User: The target is profilin-5-like from Centruroides: MSWSQYVTRLTNIPVGQGKCIFAAFHNLSDGKCFAQEPSRSPNVSPEEIKCIKRGFNSPGILFTSGVTLKGLRFVYLTSIDNTILARKRNLGCVIIKCPKLHAVLIGIYSCNETVNNVFKQMAEIVESCNYPSI
The starting binder is this nanobody: EVQLQESGGGLVQAGGSLRLSCAASGRTSSILYVGWFRQAPGKEREFVAEIFWRNGSAYYADSVKGRFTISRDNAKNTVYLQMNSLKPEDTAVYYCAAANLRTISLDYWGQGTQVTVSS

The two are predicted to dock like this:
Amino acid sequence: MSWSQYVTRLTNIPVGQGKCIFAAFHNLSDGKCFAQEPSRSPNVSPEEIKCIKRGFNSPGILFTSGVTLKGLRFVYLTSIDNTILARKRNLGCVIIKCPKLHAVLIGIYSCNETVNNVFKQMAEIVESCNYPSI
Amino acid sequence: EVQLQESGGGLVQAGGSLRLSCAASGRTSSILYVGWFRQAPGKEREFVAEIFWRNGSAYYADSVKGRFTISRDNAKNTVYLQMNSLKPEDTAVYYCAAANLRTISLDYWGQGTQVTVSS
Repeated sequence: MSWSQYVTRLTNIPVGQGKCIFAAFHNLSDGKCFAQEPSRSPNVSPEEIKCIKRGFNSPGILFTSGVTLKGLRFVYLTSIDNTILARKRNLGCVIIKCPKLHAVLIGIYSCNETVNNVFKQMAEIVESCNYPSI
Repeated sequence: EVQLQESGGGLVQAGGSLRLSCAASGRTSSILYVGWFRQAPGKEREFVAEIFWRNGSAYYADSVKGRFTISRDNAKNTVYLQMNSLKPEDTAVYYCAAANLRTISLDYWGQGTQVTVSS
């Protein structure tokens, strides 16, 4: 399955089942996107990815800076393992580090979704990326 | 373990108000957020509102924005759902649920409280 198919799957999940309105893969070394859906949506910038990388290493800084994606600032909620959770008024985001790919998967969801469903869908994809079919 | 107990359901006429309570006990430090969900007869359970435990940030489903308010009393470990301008389509069993901080999954559920809105 291609990287593009993974992000497309996240945006095609039915509303209420963990649907993302935006999903993207970014390389952690240079912050560049290598797949996103919608493809014509603004990108998360390399500078925003650099801040996320620092946040994984030192989560305490996120309480002050927040998490910024596509110029939108989300209030930091928590980190657990390789995952950062943040939200703003009508949106939330889940950011999962893919250690074996040296990448992150980013999902943005609307207010009709719950973070647990979005996380479950994204975690299944990250698991597939870390342990591809033999 | 976390235990959740709903209360405050009942019969109310359209346009009225009702306040639901969800009392949390046990290892409440393990809670990521508490959410309210509802299920009408013959329908799937749907999300209503959630409040994050540590910072009190709240989200609402579109169907209840401006009418419902979720809040928390930190001293009592109790979450409230203030429901105003109630409509017959708000009739459902209302459940509170708590997400586990470690798993990010809705591991803990209350028994439900019936809300009935008559015309």

Model: Every structure and effect on binding here is a computed prediction, presumably a reasonable guess, but not a measurement.

User: Numbering each chain sequentially, the first step is I104M+S105Q in the binder's CDR3. I104 rests against the target's I80, L85 and F119, while S105 grazes its N116. Which direction does the predicted affinity move?

Model: Sharply downward. The variant has no reliable bound pose. Disturbing the hydrophobic contacts of I104 is a plausible cause, but this step cannot separate the two mutations.

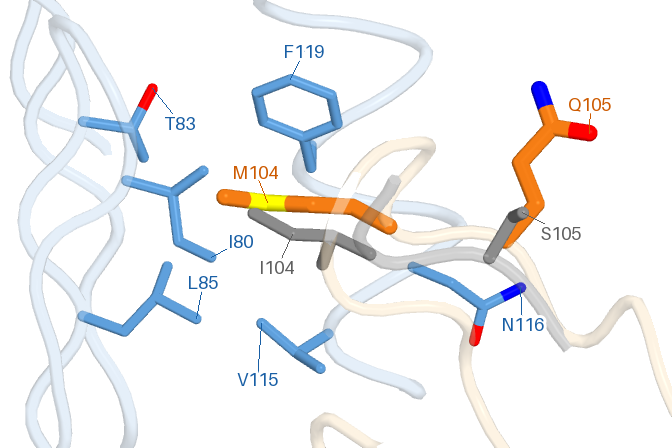
I104M+S105Q, with old side chains in gray, new ones in orange and target residues, including I80, L85 and F119, in blue. These views use one predicted model apiece and draw its polar contacts as dashes; a bond that most other predictions lack is treated as absent in the text.

User: F52, in CDR2, lies against the target's L77 and R87. What would you expect if F52S were applied to the binder?

Model: Expect much weaker binding, likely. No convincing complex emerges. Serine is small and polar, so it probably cannot cover the surface that the ring does.

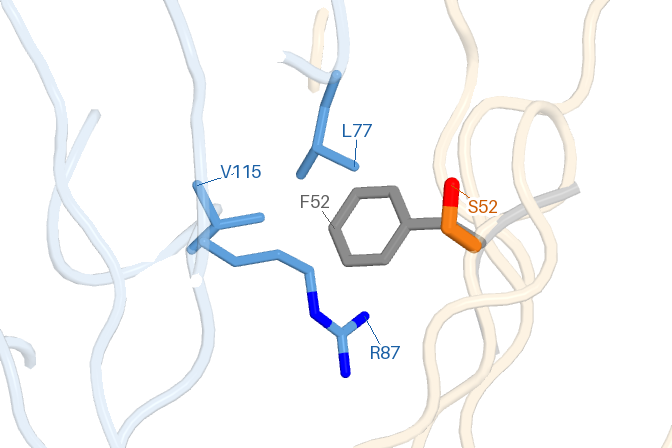
F52S laid onto the earlier design's pose, beside target L77, R87 and V115.

User: Tell me whether F52M, replacing that same ring, gains or loses predicted affinity.

Model: It is predicted to lose a great deal, and its placement on the target is uncertain. Methionine is hydrophobic too, which suggests that the flat, rigid shape of phenylalanine matters.

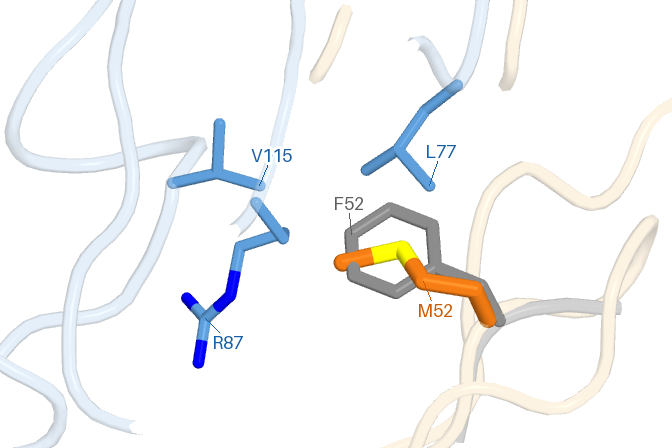
F52M beside target L77, R87 and V115.

User: Which way does the predicted affinity move with I104F, at the isoleucine facing the target's I80, L85 and F119?

Model: Downward. The ring keeps those partners and adds the target's T83. Binder L32 also reaches target L85, and binder N55 hydrogen-bonds to the backbone of target Y76. However, the binder's F37 and F47 leave target T114, and its F52 leaves target R87. The larger side chain may shift the whole nanobody, at a cost elsewhere.

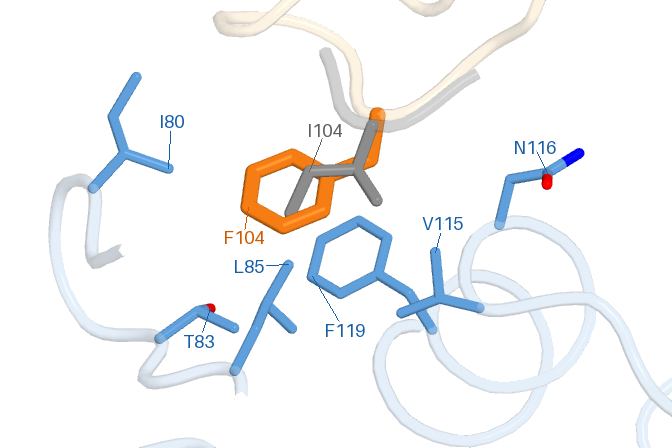
I104F among target I80, T83, L85 and F119.

User: What would you expect from I104S in that same hydrophobic patch?

Model: Expect far weaker binding, with no dependable pose. Serine would probably leave the nonpolar patch unfilled and bring a hydroxyl to a place that suits it poorly.

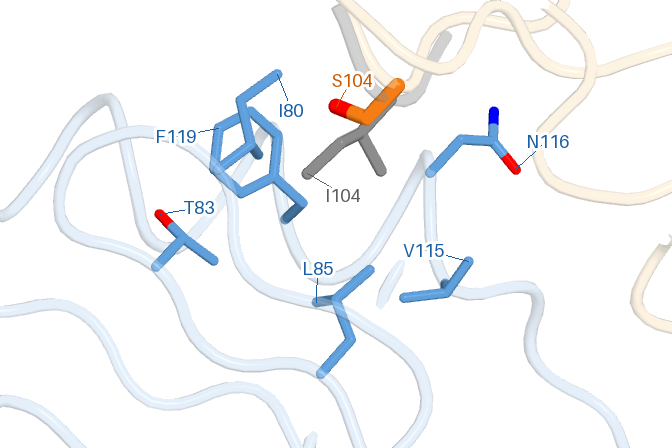
I104S laid onto the earlier design's pose, near target I80, L85 and F119.

User: S57, in CDR2, only brushes the target's R87. Does the S57H variant gain or lose predicted affinity?

Model: It loses affinity in the prediction. Histidine reaches the target's V75, but binder F52 parts from target R87, and binder R54 loses its hydrogen bond to the backbone of target L77. Fitting the ring in may unsettle the loop.

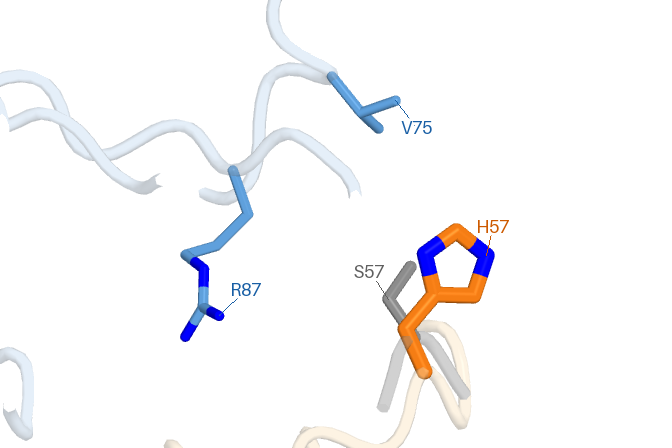
S57H with target V75 and R87.

User: Where does the predicted affinity go with I104L, again opposite the target's I80, L85 and F119?

Model: Steeply downward, with no trustworthy bound arrangement. Leucine is the same size as isoleucine but branches farther from the backbone, so the patch seems sensitive to shape. The starting sequence remains the working design.

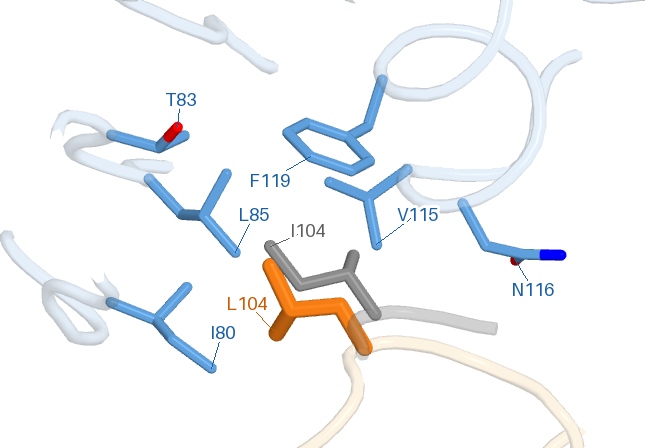
I104L facing target I80, L85 and F119.

User: Y33, in CDR1, touches the target's V115 and hydrogen-bonds to its N116, while binder S57 sits lightly by target R87. What would you expect from Y33N+S57L?

Model: Expect stronger binding, probably, and this becomes the working design. N33 keeps the bond to target N116, and L57 meets target V75. Binder L32 now contacts target L85, binder F52 reaches target V115, and the backbone of binder I104 bonds to target N116, although binder R54 loses its bond to target L77. The smaller residue at 33 may let the loops settle closer while leucine adds nonpolar contact, but neither mutation can be credited alone.

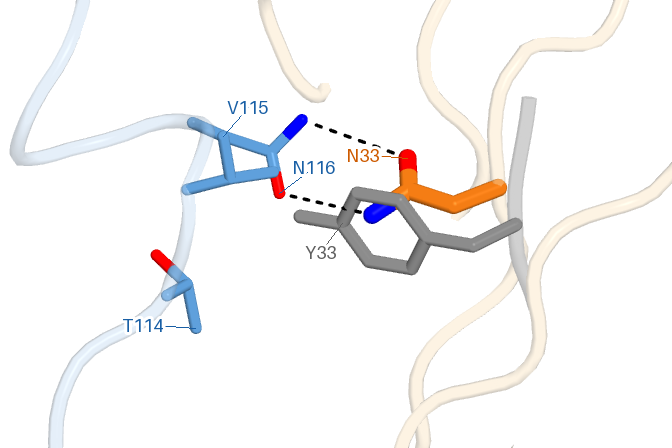
Y33N beside target T114, V115 and N116.

User: L101, in CDR3, makes only faint contact with the target's I80. Tell me whether L101G gains or loses predicted affinity.

Model: It is predicted to lose heavily, and the binder can no longer be placed with confidence. So slight a contact does not explain that. Leucine may support the shape of CDR3, which glycine could loosen.

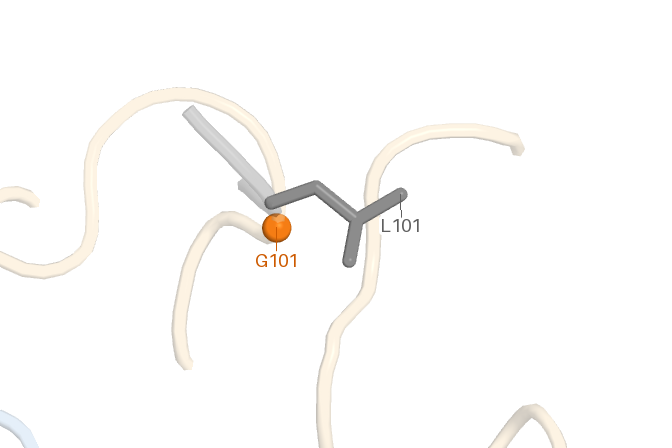
L101G, with no target residue close enough to be drawn.

User: Binder I104 now has a backbone bond to the target's N116 as well as contacts with its I80, L85 and F119. Which direction does predicted affinity move with I104F in this background?

Model: Far downward, this time without a credible pose. The carried mutations apparently do not make room for a ring here.

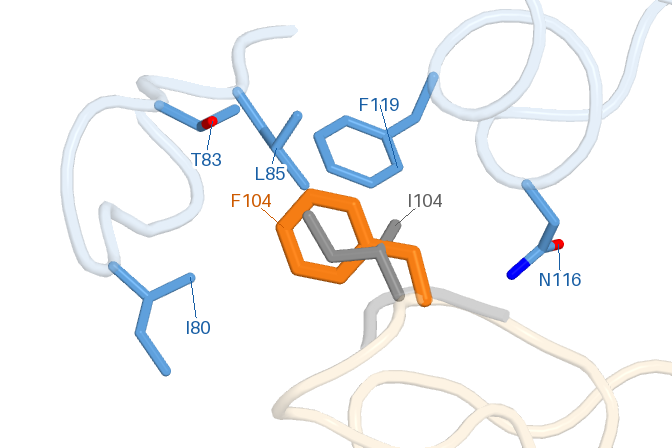
I104F near target I80, L85, N116 and F119.

User: And what would you expect if I104L were applied to the working design, against those same partners?

Model: Expect much weaker binding again, with the complex left uncertain. The same result in two backgrounds strengthens the inference that isoleucine's particular branching fits this patch.

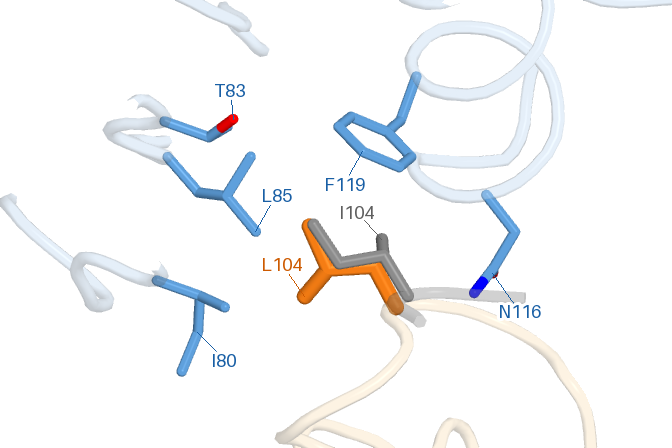
I104L near target I80, L85, N116 and F119.

User: E50, in CDR2, forms a salt bridge with the target's R87. Does E50Y gain or lose predicted affinity?

Model: The predicted loss is large, and no clear binding mode remains. Tyrosine removes the negative charge that pairs with the arginine and also adds bulk. Either could be responsible.

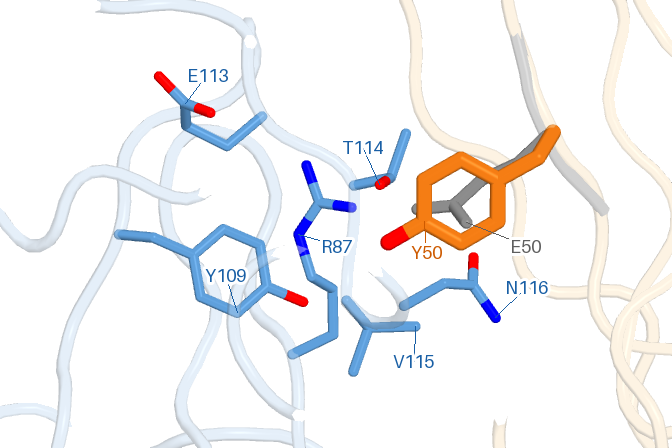
E50Y laid onto the earlier design's pose, with target residues including R87, T114 and V115.

User: S105, in CDR3, has no steady target contact in the working design. Which way does predicted affinity move with S105R?

Model: Upward, so S105R joins the working design. Arginine skims F119, K120 and A123 on a target helix, while binder L32 loses contact with target L85. Its longer reach may help, though such light contacts explain the result only weakly, and the nearby lysine offers no charge attraction.

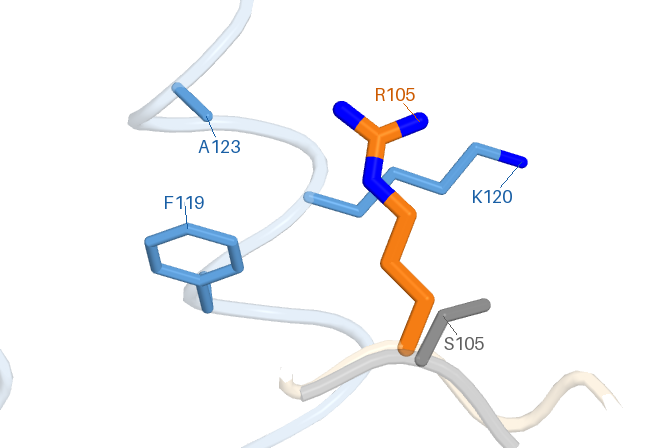
S105R alongside target F119, K120 and A123.

User: A99, also in CDR3, just grazes the target's N116. What would you expect from A99G?

Model: Expect stronger binding, probably, and A99G is carried forward too. Glycine grazes the same residue, so the contacts give no explanation. Dropping the methyl group might ease crowding or let the loop take a more comfortable backbone shape.

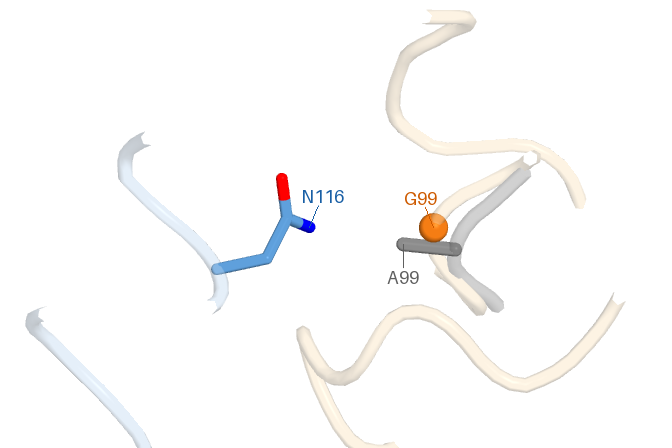
A99G next to target N116.

User: Tell me whether G99Y, replacing that glycine at the edge of target N116, gains or loses predicted affinity.

Model: It loses by a wide margin in the prediction, with no reliable pose. Glycine doing better than alanine, and tyrosine far worse than glycine, suggests that there is very little room here.

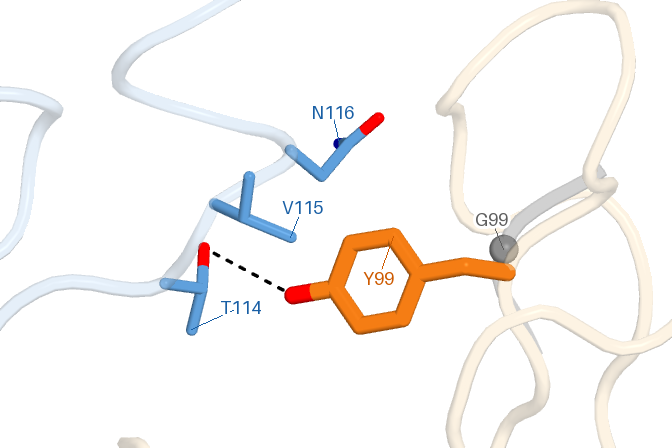
G99Y beside target T114, V115 and N116.

User: Which direction does predicted affinity move with E50L, at the glutamate paired with target R87?

Model: Strongly downward, and the binder finds no convincing position. Leucine is much closer to glutamate in size than tyrosine is, so the lost salt bridge is the likeliest cause common to both mutations.

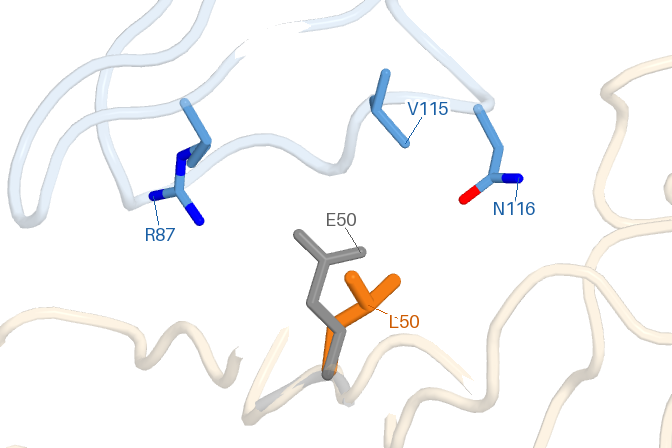
E50L laid onto the earlier design's pose, near target R87, V115 and N116.

User: Binder R105 now lightly touches the target's N116, F119, K120 and A123. What would you expect from R105F?

Model: Expect roughly unchanged binding, so the working design keeps arginine. Phenylalanine sits more firmly against target F119 and K120, and binder K65 is no longer close to the like-charged target R89, yet there is no clear net benefit. Position 105 may profit more from reaching the helix than from carrying a charge.

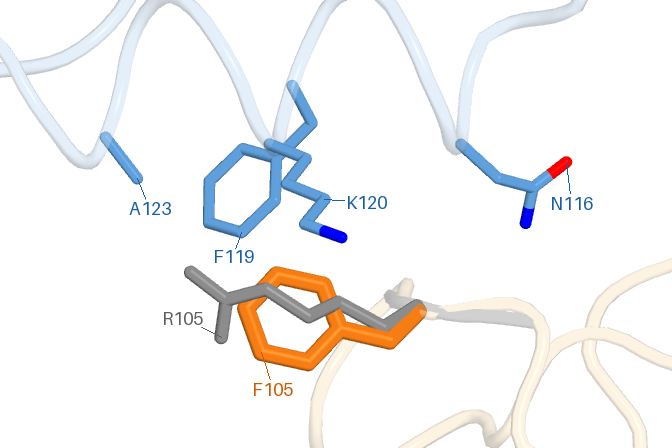
R105F alongside target N116, F119, K120 and A123.

User: Y59, in CDR2, leans on the target's R87. Does Y59F gain or lose predicted affinity?

Model: Neither; predicted affinity is about the same, and tyrosine stays. Phenylalanine keeps the contact with target R87 and adds target R89, while binder K65 again loses its close approach to that arginine. The ring seems to do the work, with little help from the hydroxyl.

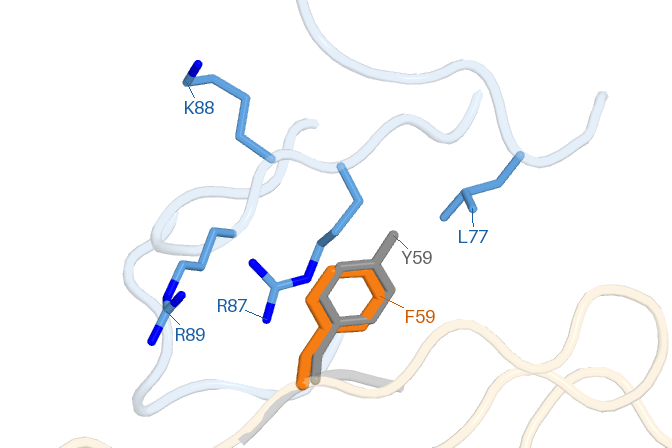
Y59F with target L77, R87, K88 and R89.

User: Which design comes out best overall?

Model: The one carrying Y33N+S57L+A99G+S105R, which has a confidently modelled interface and is predicted to bind far better than the start. Its sequence is: EVQLQESGGGLVQAGGSLRLSCAASGRTSSILNVGWFRQAPGKEREFVAEIFWRNGLAYYADSVKGRFTISRDNAKNTVYLQMNSLKPEDTAVYYCAAGNLRTIRLDYWGQGTQVTVSS

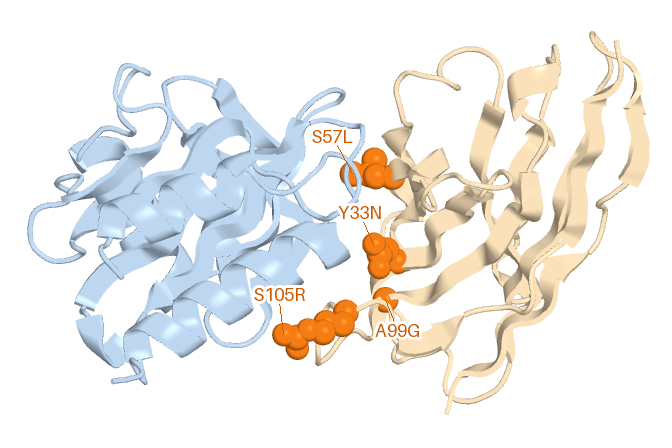
The whole final complex, with the target in pale blue, the binder in pale orange and side chains that differ from the start as orange spheres.

User: What does this target want from a binder?

Model: The predictions favor isoleucine at binder position 104, fitted against the target's I80, T83, L85 and F119. They also favor an aromatic ring at 52, against target L77 and V115, and a negative charge at 50, paired with target R87.

Around those anchors, target N116 hydrogen-bonds with the binder's N33 and I104 backbone and touches its L106. The framework takes part too, though no step probes it: binder F37 and F47 cover target T114, and binder D62 and K65 hydrogen-bond to target N112 and N90, respectively.

Elsewhere in the binder, the predictions favor glycine at 99, the original leucine at 101, and N33 with L57 as a pair. Position 105 accepts arginine or phenylalanine, and 59 accepts tyrosine or phenylalanine. They argue against reshaping I104, even to leucine, removing the ring at 52, neutralizing E50, or placing histidine at 57, bulk at 99 or glycine at 101.